Scientist: The target is a DUF3903 domain-containing protein from Bacillus.

Target sequence: MIHRYEIEFSIMYGGKVTNLQSTIIPASSLEEANEKLQSEVKRRLGTCRVKIDTASLCSSEDGRYIIEPK

Starting antibody Fv, each chain numbered sequentially: VH: QVQLVQSGAEVKKPGASVKVSCKASGYNFTLFNIHWVRQAPGQGLEWMGRINPNFDDTKYAPRLQDRVTMTRDTSTSTVYMELSSLRSEDTAVYYCASLLIPSDYWGQGTTVTVSS VL: DVVMTQSPLSLPVTLGQPASISCKSSQSLLGSNGRNYLNWFQQRPGQSPRRLIYQASNRAPGVPDRFSGSGSGTDFTLKISRVEAEDVGVYYCLQRLDGSYLFGQGTRLEIK

Co-folded model of the target and the binder:
Amino acid sequence: MIHRYEIEFSIMYGGKVTNLQSTIIPASSLEEANEKLQSEVKRRLGTCRVKIDTASLCSSEDGRYIIEPK
Amino acid sequence: QVQLVQSGAEVKKPGASVKVSCKASGYNFTLFNIHWVRQAPGQGLEWMGRINPNFDDTKYAPRLQDRVTMTRDTSTSTVYMELSSLRSEDTAVYYCASLLIPSDYWGQGTTVTVSS
Amino acid sequence: DVVMTQSPLSLPVTLGQPASISCKSSQSLLGSNGRNYLNWFQQRPGQSPRRLIYQASNRAPGVPDRFSGSGSGTDFTLKISRVEAEDVGVYYCLQRLDGSYLFGQGTRLEIK
């Protein structure tokens, strides 16, 4: 089952920490969403760490929605 | 690696519409927003809006929201920006960008000229 | 509505001398996490914009250390310690709050 996860995160890069940023990631679990995010950020920046601040399933009220497992 | 390639220059008449494409490669297209920024000749940068490519989650600058539409085609890793009811002041270079702090990628720009 | 105001709008500088550019926001850019949502971009003639500074003071990858940013809240400054010929271009501050972006008017830096 695919859910949509809204993830707020920061990136630790070069001894600095970025502002919070967000994206929406389609994944079957939060672990998969995190893995997708970590992998792509590391591909762009090399040595870095992604710190997830918050994660939530999207709702439908403002163009977001929850996709329930079947 | 990461690359954003935009469609070619356009010449349009007032009242027409223009649709500029931005094809992404070298990364998972569905993970991050694509932004559109334009720049009229001799003028500053103006943010137009952004789209989340994994579904139609868009946000537009209030000044343009009645005339701009952003869409995507995930099968070709392409986003589109369409601006309708063109006026001469819409003459500009239009950029797409993947803005992931601190690592950004910008398209090469697309010149749109609106003239009678 | 948030307004971003840069000064000066035109900045002629002698090669090798320092330059300073101000950006003021009508609304605080300091988030509840204590970090400023303020960025600086450079656009060289005929090129796409390039991020110089994020979070008010952090240099982006590949940006020389002669560029520095400072300030908090509503008042921010970009400094170039020694202007080089390649620094000619337009400099923009950018705020990003609530997923929206707003550029300042730009400061055109020229060698006199």

Colleague: Every structure here, and every gain, loss or tie, is a computational estimate rather than a measurement.

Scientist: What happens with VH Phe55 to Leu? The ring rests against the target's Arg4 and Ile24.

Colleague: The mutant underperforms the starting design in silico. Leucine reaches the same residues, but a flat aromatic face probably suits the arginine better.

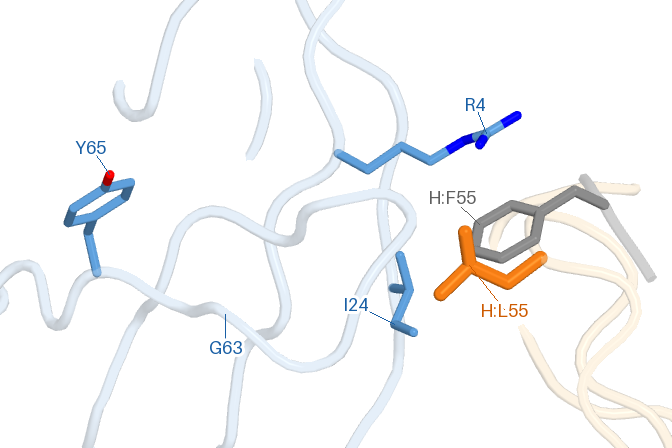
VH Phe55 to Leu near target Arg4 and Ile24, with the old side chain gray, the new one orange and target residues blue. These views use one predicted model apiece and draw its polar contacts as dashes; the description keeps to bonds found in a majority of the models.

Scientist: And VL Tyr37 to Val, where the tyrosine lies against target Asn19?

Colleague: It outperforms the start in silico and becomes the working design. Valine only grazes Asn19, and neighboring VL residues gain a contact with target Thr18 but lose hydrogen bonds. The contacts don't explain the improvement.

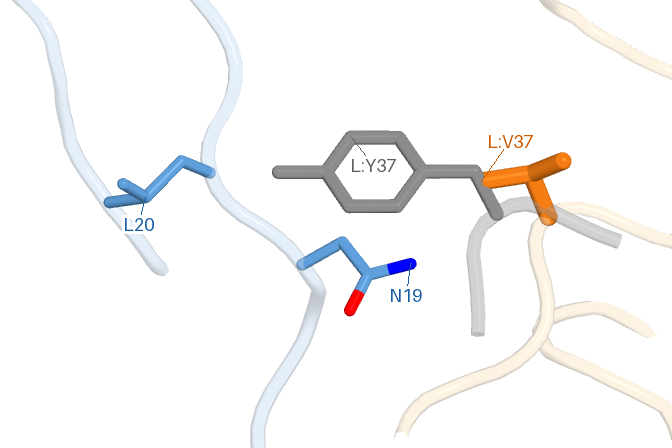
VL Tyr37 to Val beside target Asn19 and Leu20.

Scientist: VH Ile101, in CDR-H3, touches target Thr18 and Gln21, and its backbone hydrogen-bonds to Gln21. What about Ile101 to Glu?

Colleague: In silico this outperforms the working design and takes its place. Glutamate keeps the Thr18 contact and Gln21 bond, and adds a hydrogen bond to the target's Asn19 backbone. An acceptor likely suits this polar stretch better than a hydrocarbon, although a few contacts elsewhere disappear.

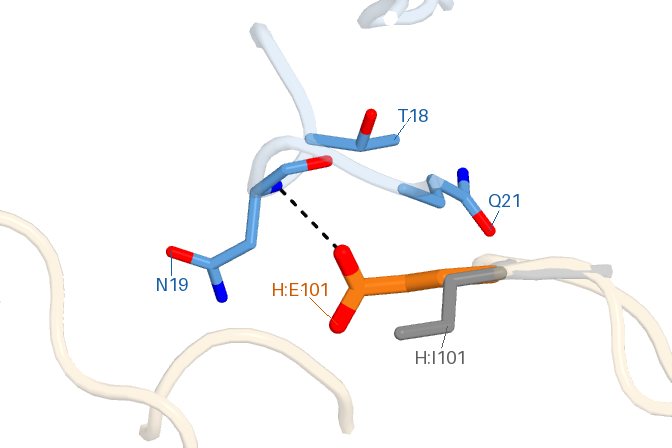
VH Ile101 to Glu with target Thr18, Asn19 and Gln21.

Scientist: Take VH Asn52 to Gly with VL Tyr54 to Phe. The asparagine skims target Thr23 and Ile24, and the tyrosine sits on Thr18.

Colleague: The pair underperforms by a wide margin in silico. Gly52 has no lasting contact, while Phe54 still meets Thr18. Glycine may loosen CDR-H2, or the missing hydroxyl may matter; this mutant can't separate them.

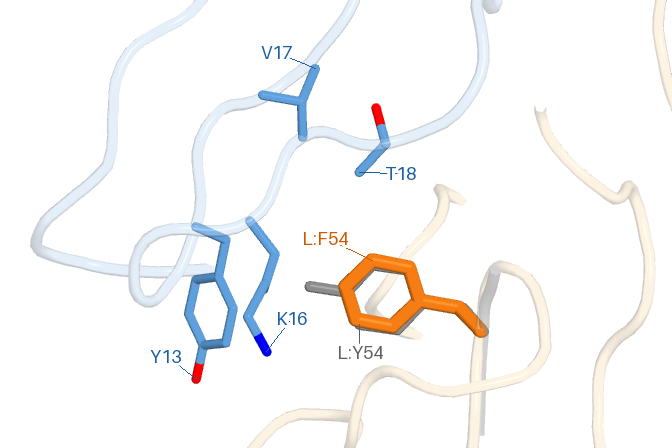
VL Tyr54 to Phe near target Tyr13, Lys16, Val17 and Thr18.

Scientist: How does VH Leu31 to Arg fare? Leucine nestles against target Ile25, Lys36 and Glu40, with a backbone hydrogen bond to Thr23.

Colleague: It underperforms in silico. Arginine retains those contacts but brings a positive charge close to Lys36, and repulsion is a plausible cause. Next door, VH Phe32 trades target Leu37 for Val41.

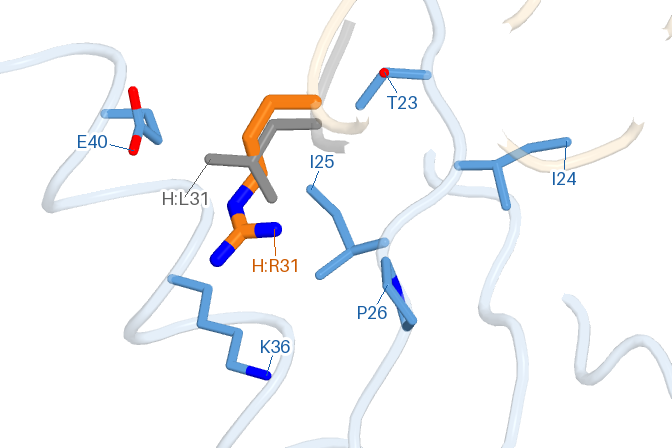
VH Leu31 to Arg among target Thr23, Ile25, Lys36 and Glu40.

Scientist: Suppose we combine VH Asn54 to Asp with VL Val37 to Tyr, the original residue. Asn54 hydrogen-bonds to target Arg4 and the Ile24 backbone and touches Pro26; Val37 just brushes Asn19.

Colleague: That mutant outperforms in silico, so both replacements enter the working design. Asp54 forms a salt bridge with Arg4 and stays on Pro26. Tyr37 hydrogen-bonds to Asn19, as do VL Asn33 and the VL Arg35 backbone. Charge pairing is an appealing explanation, especially since valine beat tyrosine earlier, but neither replacement is isolated here.

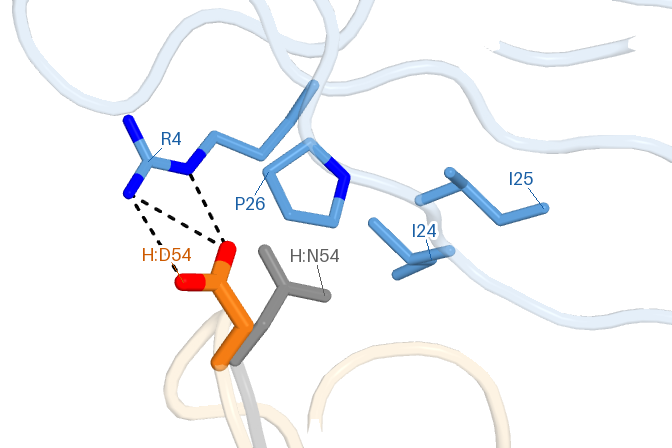
VH Asn54 to Asp with target Arg4, Ile24 and Pro26.

Scientist: What about VH Glu101 to Pro, at the residue engaging target Thr18, Asn19 and Gln21?

Colleague: It underperforms severely in silico, and no reliable binding arrangement emerges. Proline has neither a carboxylate nor a backbone NH, and its rigidity may distort the loop.

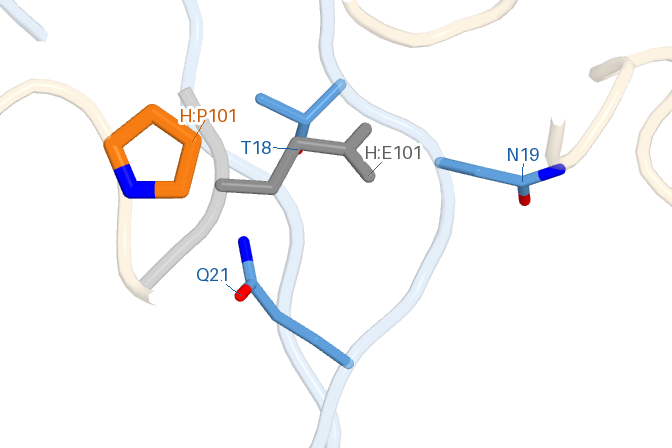
VH Glu101 to Pro, overlaid on the earlier design's pose, with target Thr18, Asn19 and Gln21.

Scientist: Consider VH Ser103 to Tyr plus VL Tyr37 to Phe. The serine hardly reaches target Arg44 and Leu45, and the tyrosine touches and hydrogen-bonds to Asn19.

Colleague: They roughly tie with the working design in silico, so it stays. Tyr103 settles against Arg44 and Leu45, with a backbone hydrogen bond to Arg44. Phe37 keeps touching Asn19 without the bond. A gain may offset a loss, or neither may matter much.

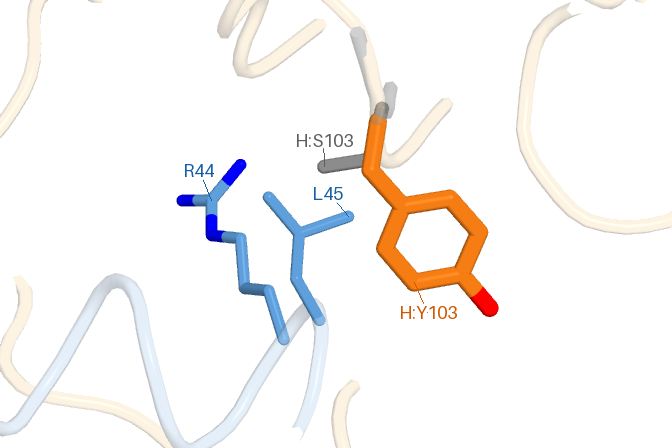
VH Ser103 to Tyr beside target Arg44 and Leu45.

Scientist: VH Tyr27 leans on target Glu40. What does Tyr27 to Asn do?

Colleague: In silico, it underperforms. Asparagine makes no persistent target contact, and VH Thr30 and Phe55 come away from target Pro26 and Cys58. The large ring may both reach the target's helix and brace CDR-H1.

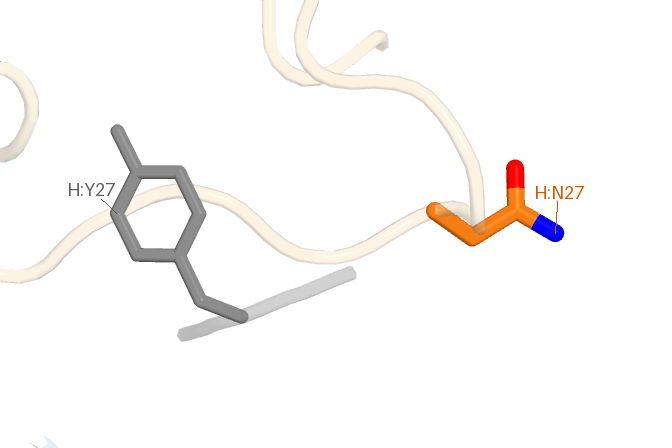
VH Tyr27 to Asn, with the old binder overlaid on the new pose and no target residue close enough to draw.

Scientist: And VH Asp54 to Gln with VL Arg96 to His? Asp54 pairs with target Arg4 and touches Pro26, while Arg96 hydrogen-bonds to the backbone of Asn19 and Leu20.

Colleague: This mutant underperforms heavily in silico. Neutral glutamine keeps Pro26 but loses the salt bridge, and the shorter histidine scarcely meets Asn19. Either lost polar anchor could be responsible, or both.

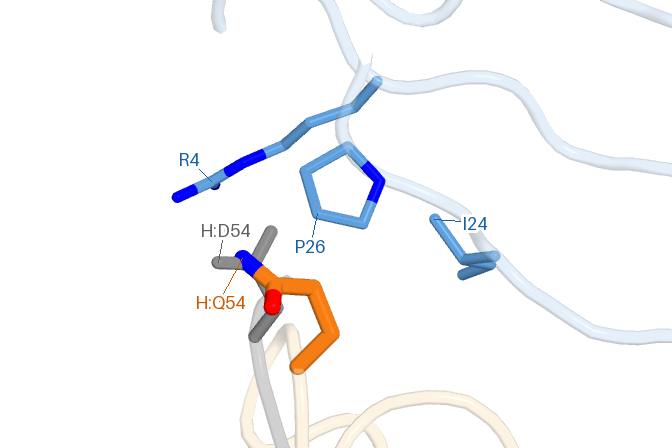
VH Asp54 to Gln near target Arg4, Ile24 and Pro26.

Scientist: What follows from VH Leu100 to Gly? The leucine fits against target Phe9, Ile11 and Arg44.

Colleague: A large drop: it underperforms in silico. The binder shifts, glycine merely grazes target Asn19 and Leu20, and several CDR-H1 contacts vanish. Leucine's fit in that largely hydrophobic patch probably helps seat the whole antibody.

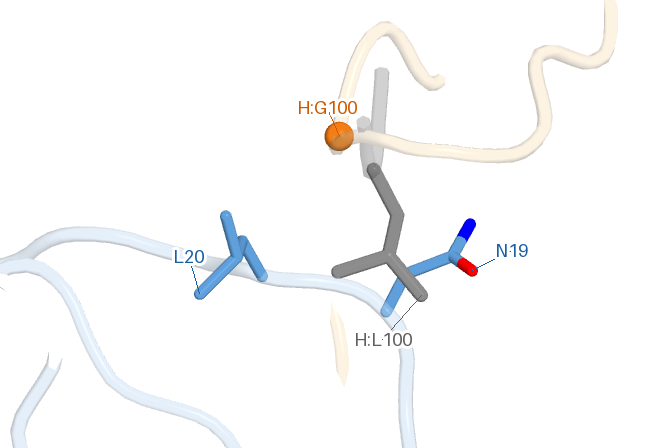
VH Leu100 to Gly, with the old binder overlaid on the new pose, near target Asn19 and Leu20.

Scientist: How about VH Tyr27 to Leu with VL Tyr54 to Ser? These rings contact target Glu40 and Thr18, respectively.

Colleague: Together they underperform sharply in silico. Leu27 only skims target Glu40 and Arg43, and Ser54 leaves Thr18, just brushing Tyr13. Both smaller side chains seem to cover less surface, though their shares of the loss are unknown.

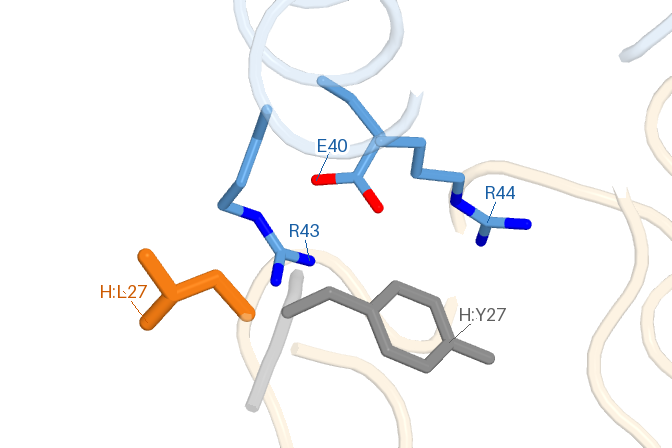
VH Tyr27 to Leu near target Glu40, Arg43 and Arg44.

Scientist: Now VH Tyr27 to Ala with VH Glu101 to Ser. Tyr27 meets target Glu40, and Glu101 engages Thr18, Asn19 and Gln21.

Colleague: The mutant greatly underperforms in silico, with no dependable model of the complex. Shortening both side chains may weaken two separate footholds, but no contacts are available to confirm that.

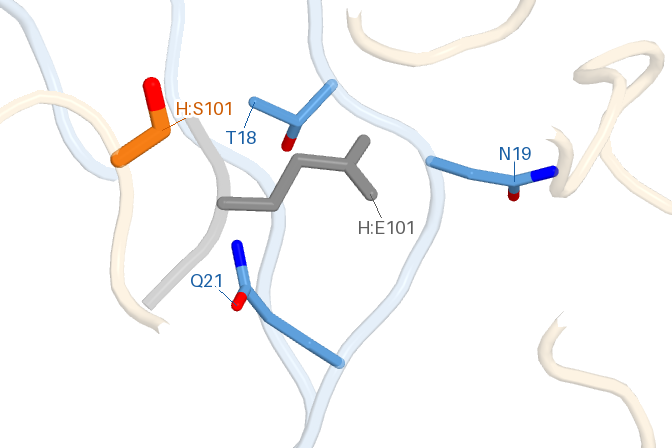
VH Glu101 to Ser, overlaid on the earlier design's pose, with target Thr18, Asn19 and Gln21.

Scientist: What of VH Gly26 to Tyr with VH Leu100 to Tyr? Glycine barely reaches target Arg43, and leucine sits against Phe9, Ile11 and Arg44.

Colleague: They underperform in silico. Tyr26 rests on Arg43. Tyr100 keeps Phe9 but leaves Ile11 and Arg44 for Gln21, Ser22 and Thr23, hydrogen-bonding to the last two. Those bonds may not repay the lost hydrophobic fit, or CDR-H1 may need its glycine.

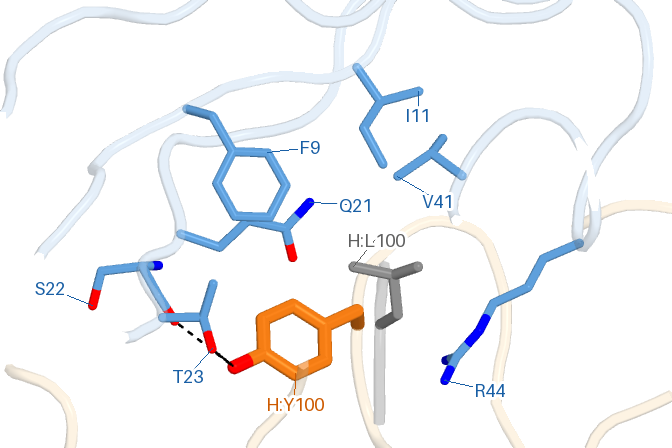
VH Leu100 to Tyr among target Phe9, Ile11, Ser22, Thr23 and Arg44.

Scientist: And VH Tyr105 to Pro, where the ring lies against target Arg44?

Colleague: In silico it underperforms by a long way. Proline hardly touches Arg44, and the distant salt bridge between VH Asp54 and target Arg4 goes too. Losing the ring while constraining the base of CDR-H3 may unsettle the wider interface.

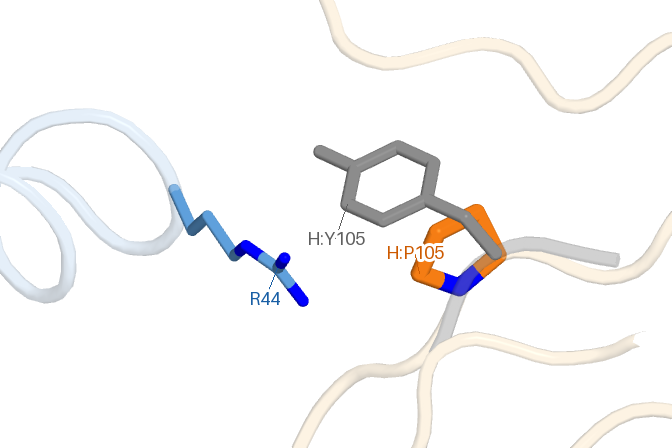
VH Tyr105 to Pro beside target Arg44.

Scientist: Which design comes out best overall?

Colleague: The working design carrying VH Ile101 to Glu and VH Asn54 to Asp, with VL Tyr37 restored. It far outperforms the start in silico, with a confidently predicted interface.

Final sequences: VH: QVQLVQSGAEVKKPGASVKVSCKASGYNFTLFNIHWVRQAPGQGLEWMGRINPDFDDTKYAPRLQDRVTMTRDTSTSTVYMELSSLRSEDTAVYYCASLLEPSDYWGQGTTVTVSS VL: DVVMTQSPLSLPVTLGQPASISCKSSQSLLGSNGRNYLNWFQQRPGQSPRRLIYQASNRAPGVPDRFSGSGSGTDFTLKISRVEAEDVGVYYCLQRLDGSYLFGQGTRLEIK

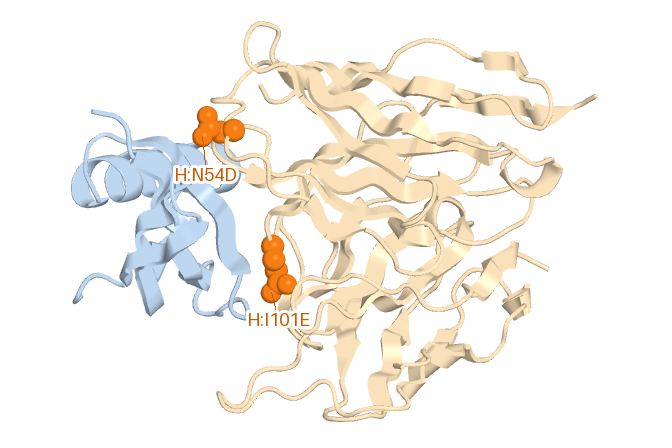
The whole final complex, with the target pale blue, the binder pale orange and side chains that differ from the start as orange spheres.

Scientist: So what does this target want from a binder?

Colleague: The predictions favor a compact hydrophobe, leucine, at VH 100 against target Phe9 and Ile11, and glutamate at VH 101 to hydrogen-bond with the target's Asn19 backbone. They favor aromatic rings at VH 27, 55 and 105, facing target Glu40, Arg4 and Arg44, respectively, and leucine at VH 31.

Aspartate at VH 54 opposite target Arg4, arginine at VL 96 along the target backbone, and tyrosine at VL 54 on target Thr18 also look worth keeping, though that evidence comes only from paired replacements. VL 37 appears more tolerant.

The models argue against positive charge near target Lys36, proline at VH 101 or 105, and shrinking the anchoring side chains. Extra contacts alone don't ensure better predicted binding.